The site on this target, a DUF1232 domain-containing protein from a Marinimicrobia bacterium, poses a problem of mixed chemistry. Its helices display leucine, isoleucine and valine among lysines, carboxylates and amides. A binder has to cover the nonpolar patches while leaving the polar groups with either water or a suitable partner.

Target sequence: MNIQENIVTLTQEDKVKYQNQIHGFDLSKKTELMKSVPEKLNGLIQKDTLNSIQVQLINDLVQLYKLLEDNPNMDEEIQKKILFALDYFSNVDDEIPDTIPVFGLLDDLAVIKWIVKGLKGTLQKKVLS

Starting design, an 89-residue minibinder: SSEFVREFKKAAKKLRKQNPGQSSISTLSVAMLLAGDDVSAEQLQELVEEIDADPDYTEEDREIVRKAPGGEDFAKLLVADLFKRSRNQ

Structure prediction before any mutation:
């Protein structure tokens, strides 16, 4: 099954809401999130075969995590965007591993993909320049 | 397609120069992110073929890239690496 972001698409209203939450993101949560996210991802891959939505979500989250881990001096607004994505994953889908409804994962993937696309140009400059 | 492969190779080369101590899986996964959005299985298979033919890449690199078109095996490899590093810090 290949469920694309055109089934679950962020509205402009959603984007404005999330941009405000990103800007106000509490950076003191960084240490806790960087400890908890790898454990949650490890638990997810231990249980069953992964569907294509789970695979895409995992790939994006791990790549965002690695950028944060490898670039601790990144601009704080960039760090907040990454941390918001990690936190969104941690809080919205705590019951993911066993009975994940595909539609719940589509919401997570839509948010994570939007953040990745918004960061791509900046990440290329920060990492490669 | 060929643009994806060129951007991947460019990114991987620069990441290795900037971060020579990083694992192959960490470097190559970031290179894939930087090379393109919504990368297709066909683009990943083209990358596999190109990397297999390129002497600048190691057998470990080739083994990693071969998992990418499958998706699930690559995702599991990424998480295993991430979890291992998080426990060692």
């Amino acid at each position: 099954m290949n469920i694309q972001e055109n089934i679950v698409t962020l509205t402009q209203e959603d984007k404005v809401k999330y941009q405000n939450q990103i800007h106000g993101f509490d950076l003191s949560k960084k240490t806790e999130l960087m400890k908890s996210v790898p454990e949650k991802l490890n638990g997810l891959i231990q249980k069953d075969t992964l569907n294509s939505i789970q695979v895409q979500l995992i790939n994006d989250l791990v790549q965002l995590y690695k950028l944060l881990e490898d670039n601790p001096n990144m601009d704080e607004e960039i760090q907040k965007k990454i941390l918001f994505a990690l936190d969104y994953f941690s809080n919205v889908d705590d019951e993911i591993p066993d009975t994940i409804p595909v539609f719940g994962l589509l919401d997570d993937l839509a948010v994570i993909k939007w953040i990745v696309k918004g960061l791509k140009g900046t990440l290329q400059k920060k990492v490669l320049s | 397609s060929s643009e994806f492969v060129r951007e991947f190779k460019k990114a991987a080369k620069k990441l290795r120069k900037q971060n020579p101590g990083q694992s192959s899986i960490s470097t190559l996964s970031v290179a894939m992110l930087l090379a393109g959005d919504d990368v297709s299985a066909e683009q990943l298979q083209e990358l596999v073929e190109e990397i297999d033919a390129d002497p600048d890449y190691t057998e470990e690199d080739r083994e990693i890239v071969r998992k990418a078109p499958g998706g699930e095996d690559f995702a599991k490899l990424l998480v295993a690496d991430l979890f291992k590093r998080s426990r060692n810090q």

All structures and binding outcomes here are computed, and none has been measured.

At the start, binder helix 5 lies along the target surface formed by Pro38, Ile45, Leu50, Ile58 and Val62. Binder helices 1 and 2 reach target Gln63, Leu123, Val127 and Leu128, while binder Asp37 and Asp38 pair with target lysines. Each mutant is made from the running best, initially the starting design, and compared with it. Mutated residues always belong to the binder.

## Mutant 1: position 72

Arginine in place of Glu72 leaves predicted binding about the same. The glutamate, early in helix 5, rests against target Thr49 and Leu50 and hydrogen-bonds to the Leu50 backbone. Arginine keeps both interactions with Leu50, although the Thr49 contact and some packing elsewhere disappear. Tolerance of a charge reversal suggests that the negative charge is not essential. The mutation is not kept.

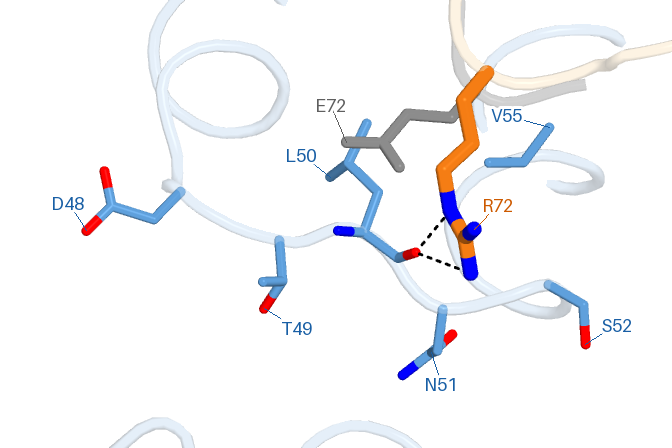
Arginine (orange) in place of Glu72 (gray), with target residues including Thr49, Leu50 and Val55 in blue. The close-ups each come from a single predicted structure, whose polar contacts are dashed; the text goes by what most predictions agree on, which may be fewer bonds.

## Mutant 2: position 82

With tryptophan in place of Leu82, the design is predicted to bind more weakly. This helix 5 leucine fits among target Pro38, Val62 and Tyr65. The mutant has no reliably modelled pose, so its contacts are unknown, but an indole ring may be too large for the space. Leucine stays.

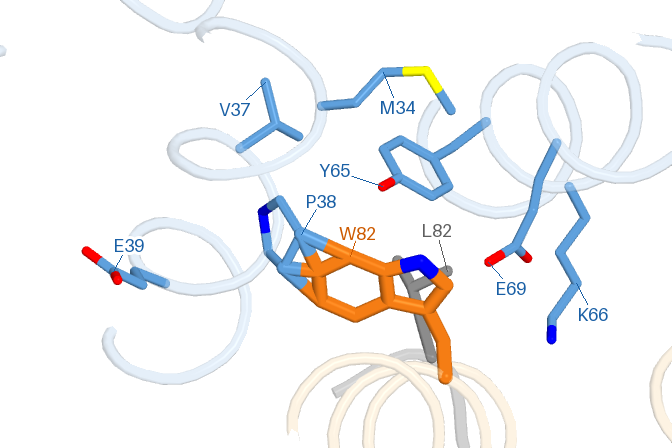
Tryptophan in place of Leu82, near target Pro38, Tyr65 and Lys66.

## Mutant 3: positions 72 and 85

Lysine in place of Glu72 and leucine in place of Arg85 together make little difference to predicted binding. Lysine still lies against target Leu50 but lacks the backbone hydrogen bond. Farther along helix 5, Arg85 forms salt bridges with target Glu69 and Asp70 while sitting near the like charge of target Lys66; leucine only grazes this patch. Lost attraction and relieved repulsion may offset each other, though the paired mutations cannot establish that. Neither is kept.

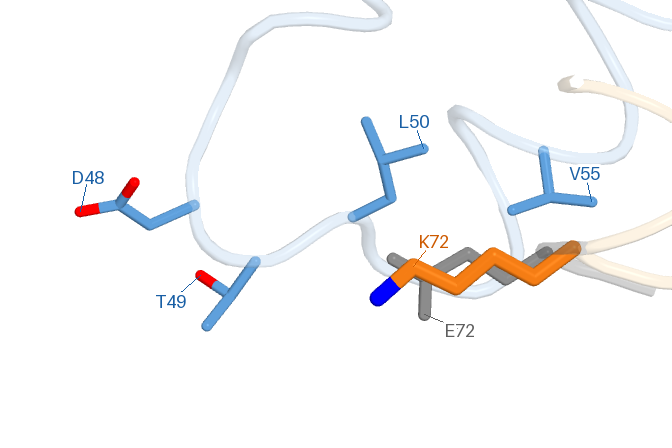
Lysine in place of Glu72, beside target Thr49, Leu50 and Val55.

## Mutant 4: position 86

The mutant with glutamine in place of Ser86 is predicted to bind about as tightly as the running best. Either residue, late in helix 5, rests on target Pro38. The longer amide finds no additional partner, which may explain the lack of gain. Serine remains.

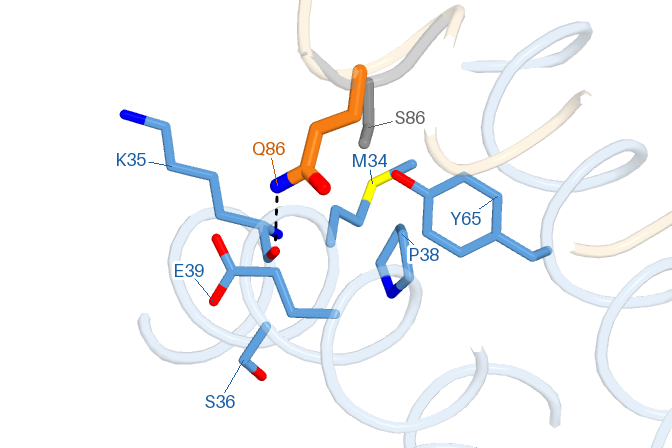
Glutamine in place of Ser86, with target Lys35, Pro38 and Glu39.

## Mutant 5: position 18

Predicted binding is essentially unchanged by leucine in place of Gln18. Both side chains, on helix 1, merely brush target Val127. A nonpolar group generally helps to the extent that it is buried, and this one appears to bury little. It is not carried forward.

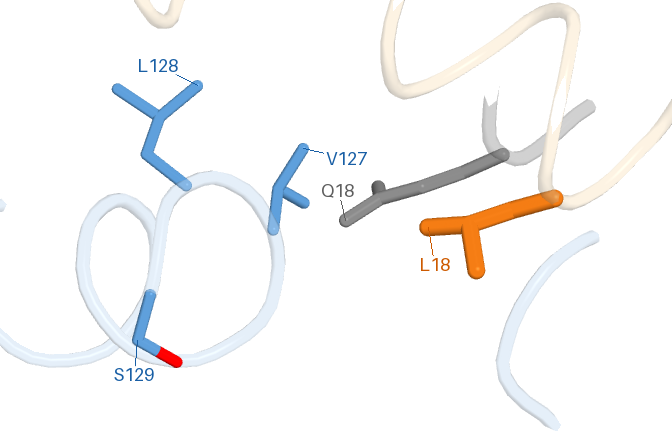
Leucine in place of Gln18, near target Val127, Leu128 and Ser129.

## Mutant 6: positions 29 and 82

Arginine in place of Ser29, combined with phenylalanine in place of Leu82, gives a design predicted to bind far more weakly. In the running best, Ser29 of helix 2 makes a backbone hydrogen bond to target Gln63, and Leu82 sits among target Pro38, Val62 and Tyr65. The mutant cannot be placed with confidence. Crowding at position 82 would agree with the tryptophan result, but the bulky arginine could also be responsible. Both are discarded.

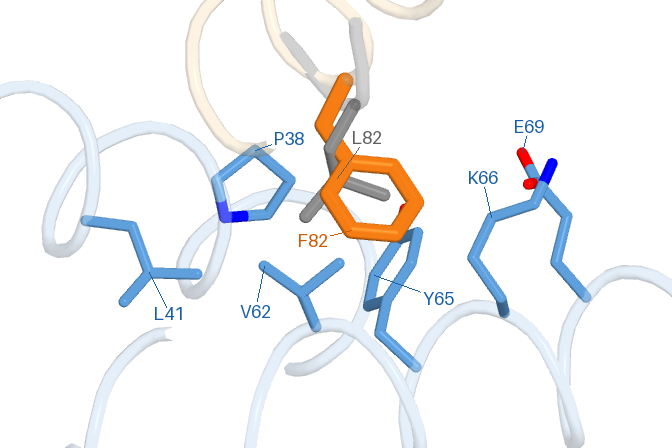
Phenylalanine in place of Leu82, among target Pro38, Val62 and Tyr65.

## Mutant 7: position 71

Isoleucine in place of Gly71 has no clear effect on predicted binding. Glycine, at the start of helix 5, hardly reaches target Val55, whereas isoleucine packs against it. Elsewhere, binder Val30 gains contact with target Leu67, but binder Ser26 and Leu78 lose their packing on target Lys66 and Asn59, respectively. The gains and losses may cancel, and the running best stands.

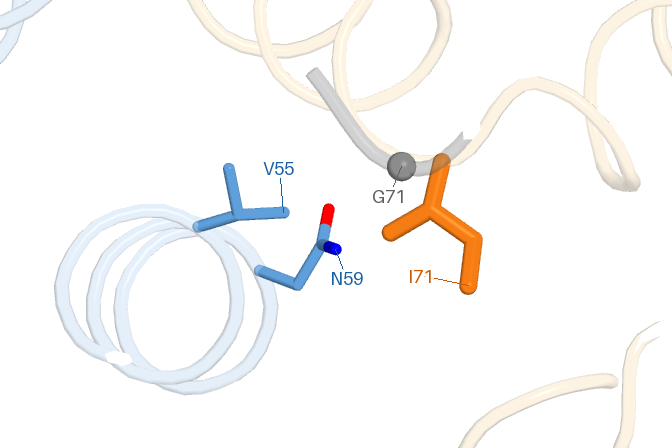
Isoleucine in place of Gly71, with target Val55 and Asn59.

## Mutant 8: positions 76 and 79

With valine in place of Lys76 and tryptophan in place of Val79, the binder is predicted to bind much more weakly. Lys76 lies against target Ile45 and Leu50, a reminder that most of a lysine side chain is hydrocarbon. Val79, one turn along helix 5, meets target Leu41, Asn42 and Ile45. No dependable pose emerges for the mutant. Lost reach at 76, excess bulk at 79 or both could account for this, and neither mutation is kept.

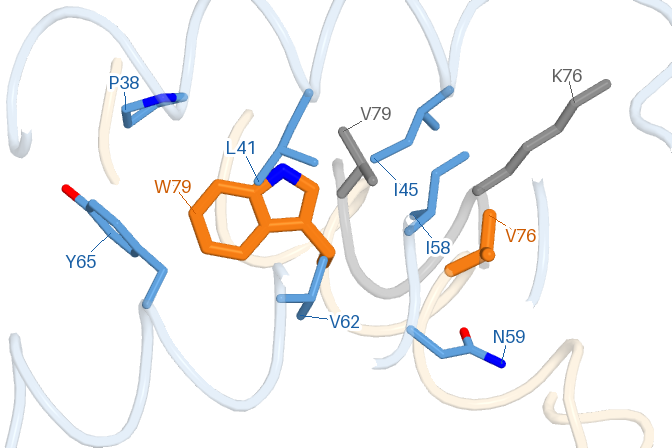
Tryptophan in place of Val79 and valine in place of Lys76, with target Leu41, Ile45, Ile58 and Val62.

## Mutant 9: position 50

Aspartate in place of Glu50 yields much the same predicted binding. This helix 3 position has no persistent target contact with either residue, and the charge is conserved, so a neutral result is unsurprising. Binder Glu72 loses its contact with target Thr49 at no evident cost. The running best is unchanged.

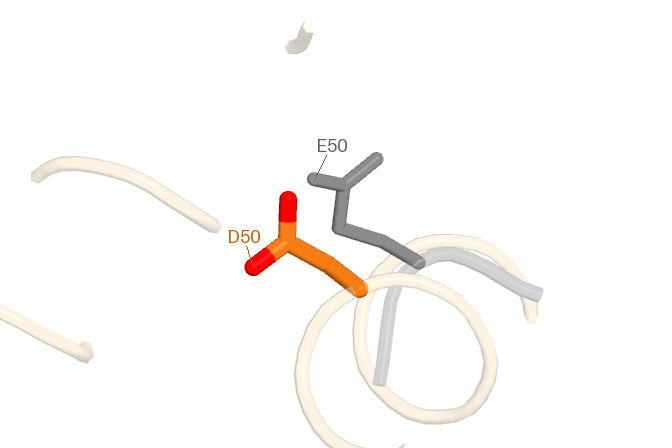
Aspartate in place of binder Glu50, with no target residue near enough to show.

## Mutant 10: positions 79 and 85

A design carrying alanine in place of Val79 and leucine in place of Arg85 is predicted to bind more weakly. Its pose is too uncertain to show what becomes of the valine's packing on target Leu41, Asn42 and Ile45, and leucine cannot form the arginine's salt bridges. Because Leu85 is tolerated in mutant 3, suspicion falls on alanine leaving a gap, although neither mutation is tested alone. Both are dropped.

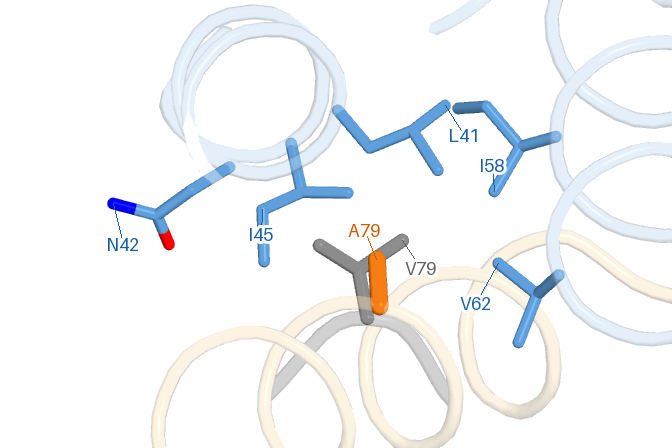
Alanine in place of Val79, facing target Leu41, Asn42 and Ile45.

## Mutant 11: position 22

Leucine in place of Gln22 produces a mutant predicted to bind far more weakly. From the loop between helices 1 and 2, the glutamine hydrogen-bonds to target Asp70. The mutant has no trustworthy pose, but a leucine side chain cannot donate that bond, and hydrocarbon is probably a poor neighbour for the carboxylate. Glutamine stays.

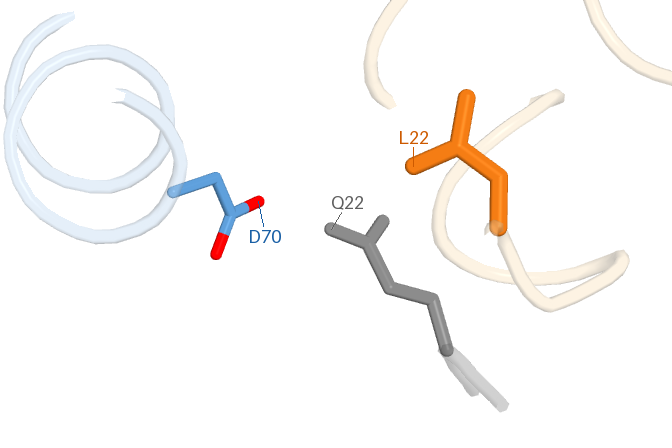
Leucine in place of Gln22, with the mutant laid onto the earlier design's pose near target Asp70.

## Mutant 12: positions 11 and 89

With lysine in place of both Ala11 and Gln89, the design is predicted to bind more weakly. Ala11 in helix 1 only skims target Leu128, as the terminal Gln89 does target Glu69. Such light contacts do not explain the result, and the mutant's placement is unresolved. Neither lysine is retained.

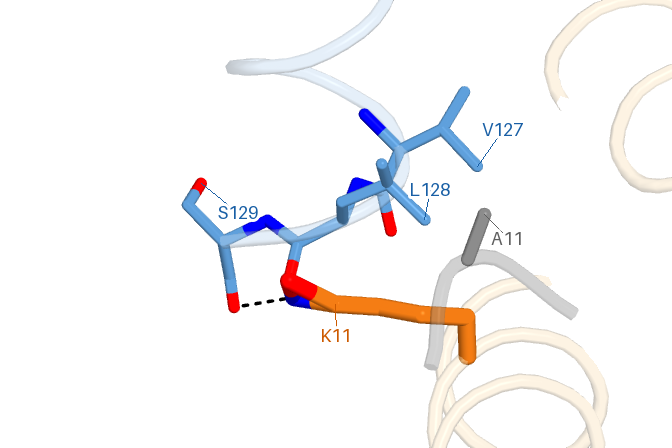
Lysine in place of Ala11, near target Val127, Leu128 and Ser129.

## Mutant 13: position 70

With serine in place of Gly70, the design is predicted to bind more tightly. Neither residue, in the loop before helix 5, makes lasting contact with the target. Elsewhere, binder Ser26 exchanges packing on target Lys66 for a hydrogen bond to target Asp70, while binder Lys76 and Leu78 lose some packing. The benefit is presumably indirect: serine permits fewer backbone conformations than glycine and may steady the loop. This mutant becomes the running best.

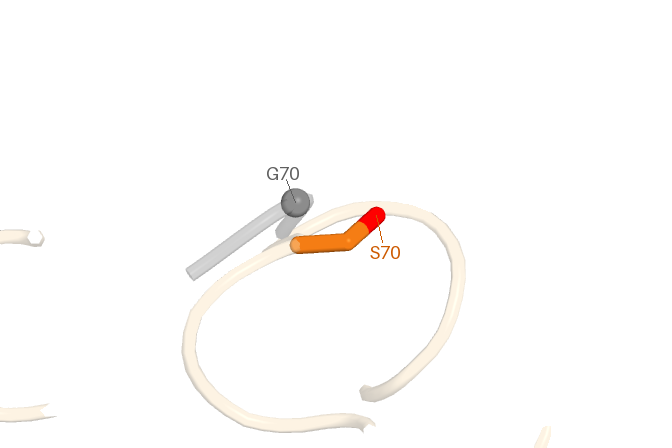
Serine in place of binder Gly70, with no target residue close enough to draw.

## Mutant 14: positions 75 and 83

Leucine in place of Ala75 and tyrosine in place of Phe83 give a mutant predicted to bind more tightly. Alanine touches target Ile58 and makes a backbone hydrogen bond to target Asn59; leucine lacks that bond but spreads across target Val55, Ile58 and Asn59. Tyrosine, also on helix 5, preserves the ring's packing on target Pro38, Glu39 and Asn42.

Elsewhere, binder Met32 gains contact with target Asn59, and the starting salt bridge from binder Asp38 to target Lys113 reappears, while binder Lys14, Gln22 and Ser29 lose contacts. Fuller nonpolar packing by leucine is a plausible explanation, but the credit belongs to the pair. Both join Ser70 in the running best.

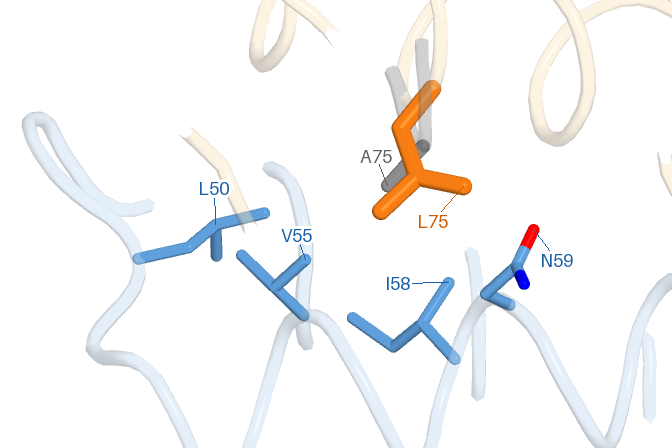
Leucine in place of Ala75, with target Leu50, Val55, Ile58 and Asn59.

## Mutant 15: position 72

The mutant with aspartate in place of Glu72 is predicted to bind more weakly. Shorter by a methylene, aspartate gives up the packing on target Thr49 and Leu50 and the bond to the Leu50 backbone, and only grazes target Val55. Binder Met32 also loses target Asn59. A charge held closer to the backbone, on a residue less inclined to form helix, may unsettle this end of helix 5. The mutation is set aside.

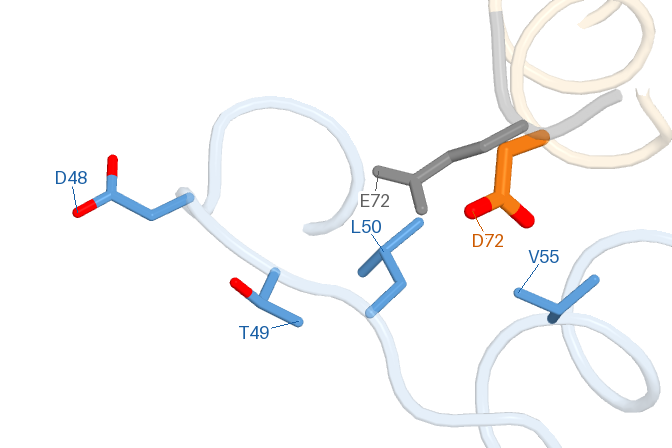
Aspartate in place of Glu72, near target Thr49, Leu50 and Val55.

## Mutant 16: position 37

Asparagine in place of Asp37 weakens predicted binding. In the running best, this loop aspartate is only in glancing contact with target Lys117 and Lys120. Asparagine just brushes Lys120, and binder Met32 again parts from target Asn59. Since the two side chains are similar in shape, the likely cost is the missing charge, which can attract lysines without close contact. Aspartate stays.

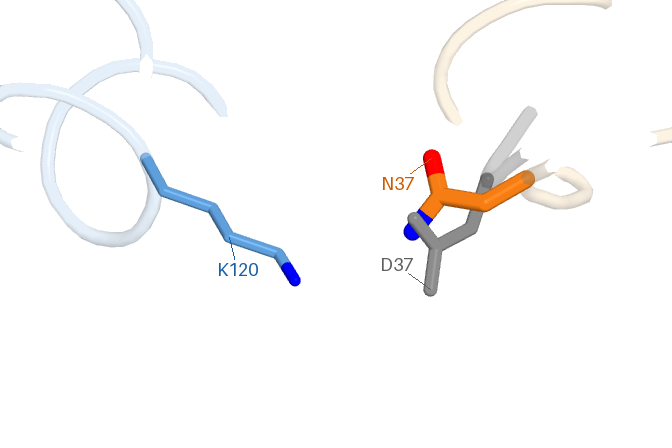
Asparagine in place of Asp37 near target Lys120, with the old binder laid onto the new pose.

## Mutant 17: position 72

Given proline in place of Glu72, the binder is predicted to bind more weakly. The glutamate's packing and hydrogen bond give way to a faint contact with target Leu50, and binder Met32 loses its packing on target Asn59. Proline restricts the backbone and has no amide hydrogen, so it may alter how helix 5 begins. It is not kept.

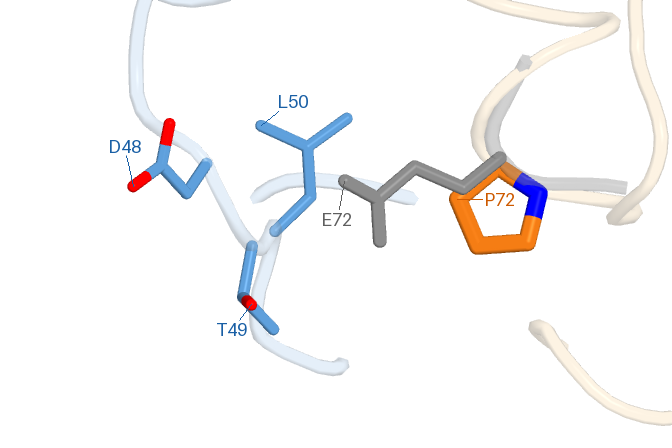
Proline in place of Glu72, beside target Asp48, Thr49 and Leu50.

## Mutant 18: position 72

Valine in place of Glu72 gives a design predicted to bind far more tightly. Like proline, valine loses the glutamate's packing and hydrogen bond and scarcely reaches target Leu50. Elsewhere, binder Gln18 gains packing on target Val127, and binder Leu34 loses target Leu128.

The local contacts do not explain so large a gain. They do show that losing the hydrogen bond cannot alone account for the aspartate and proline results. Unlike those mutants, this one keeps binder Met32 against target Asn59, so valine may favor a better seating of the whole binder. It joins the running best.

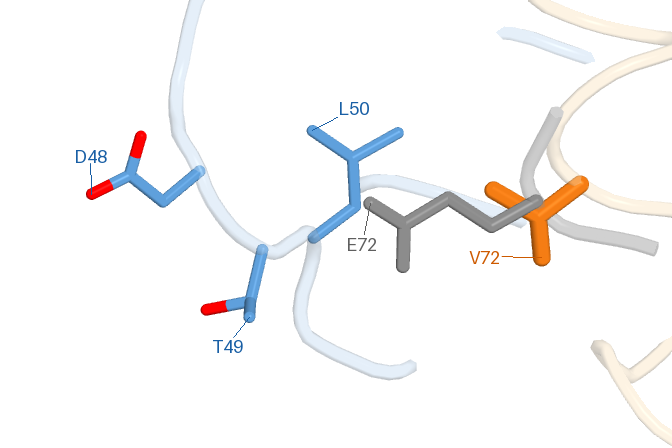
Valine in place of Glu72, beside target Asp48, Thr49 and Leu50.

## Mutant 19: position 26

With threonine in place of Ser26, the design is predicted to bind far more weakly. The serine, on helix 2, hydrogen-bonds to target Asp70, whereas threonine leans on target Lys66. Binder Ser29 loses its hydrogen bond to target Gln63 and its packing on Lys66, and binder Met32 leaves target Asn59. New polar contacts from binder Lys14 and Asp37 evidently do not compensate. The added methyl group may turn the hydroxyl away and displace helix 2. Serine stays.

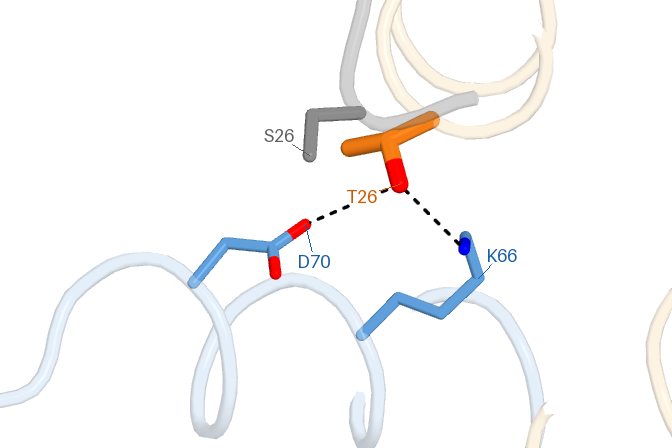
Threonine in place of Ser26, with target Lys66 and Asp70.

## The final design

The overall best is mutant 18, which is predicted to bind far more tightly than the start and has a confidently modelled interface. It carries serine in place of Gly70, valine in place of Glu72, leucine in place of Ala75 and tyrosine in place of Phe83.

Final sequence: SSEFVREFKKAAKKLRKQNPGQSSISTLSVAMLLAGDDVSAEQLQELVEEIDADPDYTEEDREIVRKAPSGVDFLKLLVADLYKRSRNQ

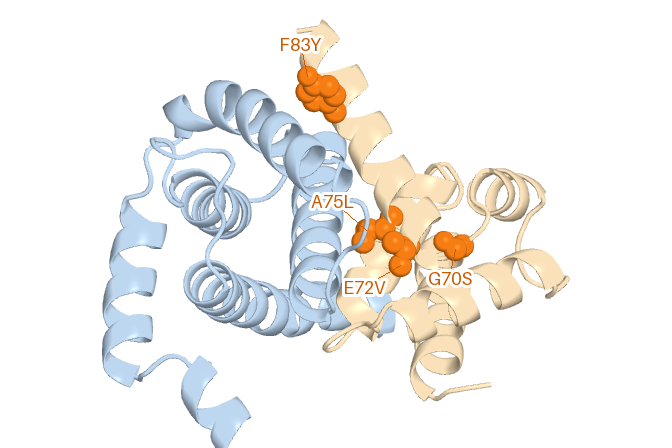
The final complex, with the target in pale blue, the binder in pale orange and the side chains that differ from the start as orange spheres.

## What this target wants from a binder

The predictions favor medium-sized aliphatic side chains along binder helix 5. Leu75, Leu78, Val79 and Leu82, helped by the hydrocarbon stem of Lys76, cover the target surface around Leu41, Ile45, Ile58 and Val62. An aromatic ring fits at binder position 83, over target Pro38. A second nonpolar patch, around target Leu123 and Val127, is covered by binder Leu15, Leu33 and Leu34.

Around this packing, the predictions favor matched polar groups: glutamine at binder position 22, serine at 26 to bond with target Asp70, and aspartates at 37 and 38 near the target's lysines. They also favor serine at binder position 70 and valine at 72, although these make little or no direct contact.

The single mutations to avoid, as modelled, are tryptophan at 82, leucine at 22, threonine at 26, asparagine at 37, and aspartate or proline at 72. Phenylalanine at 82 and a much larger or smaller residue at 79 also look unfavorable, though that evidence comes only from paired mutations.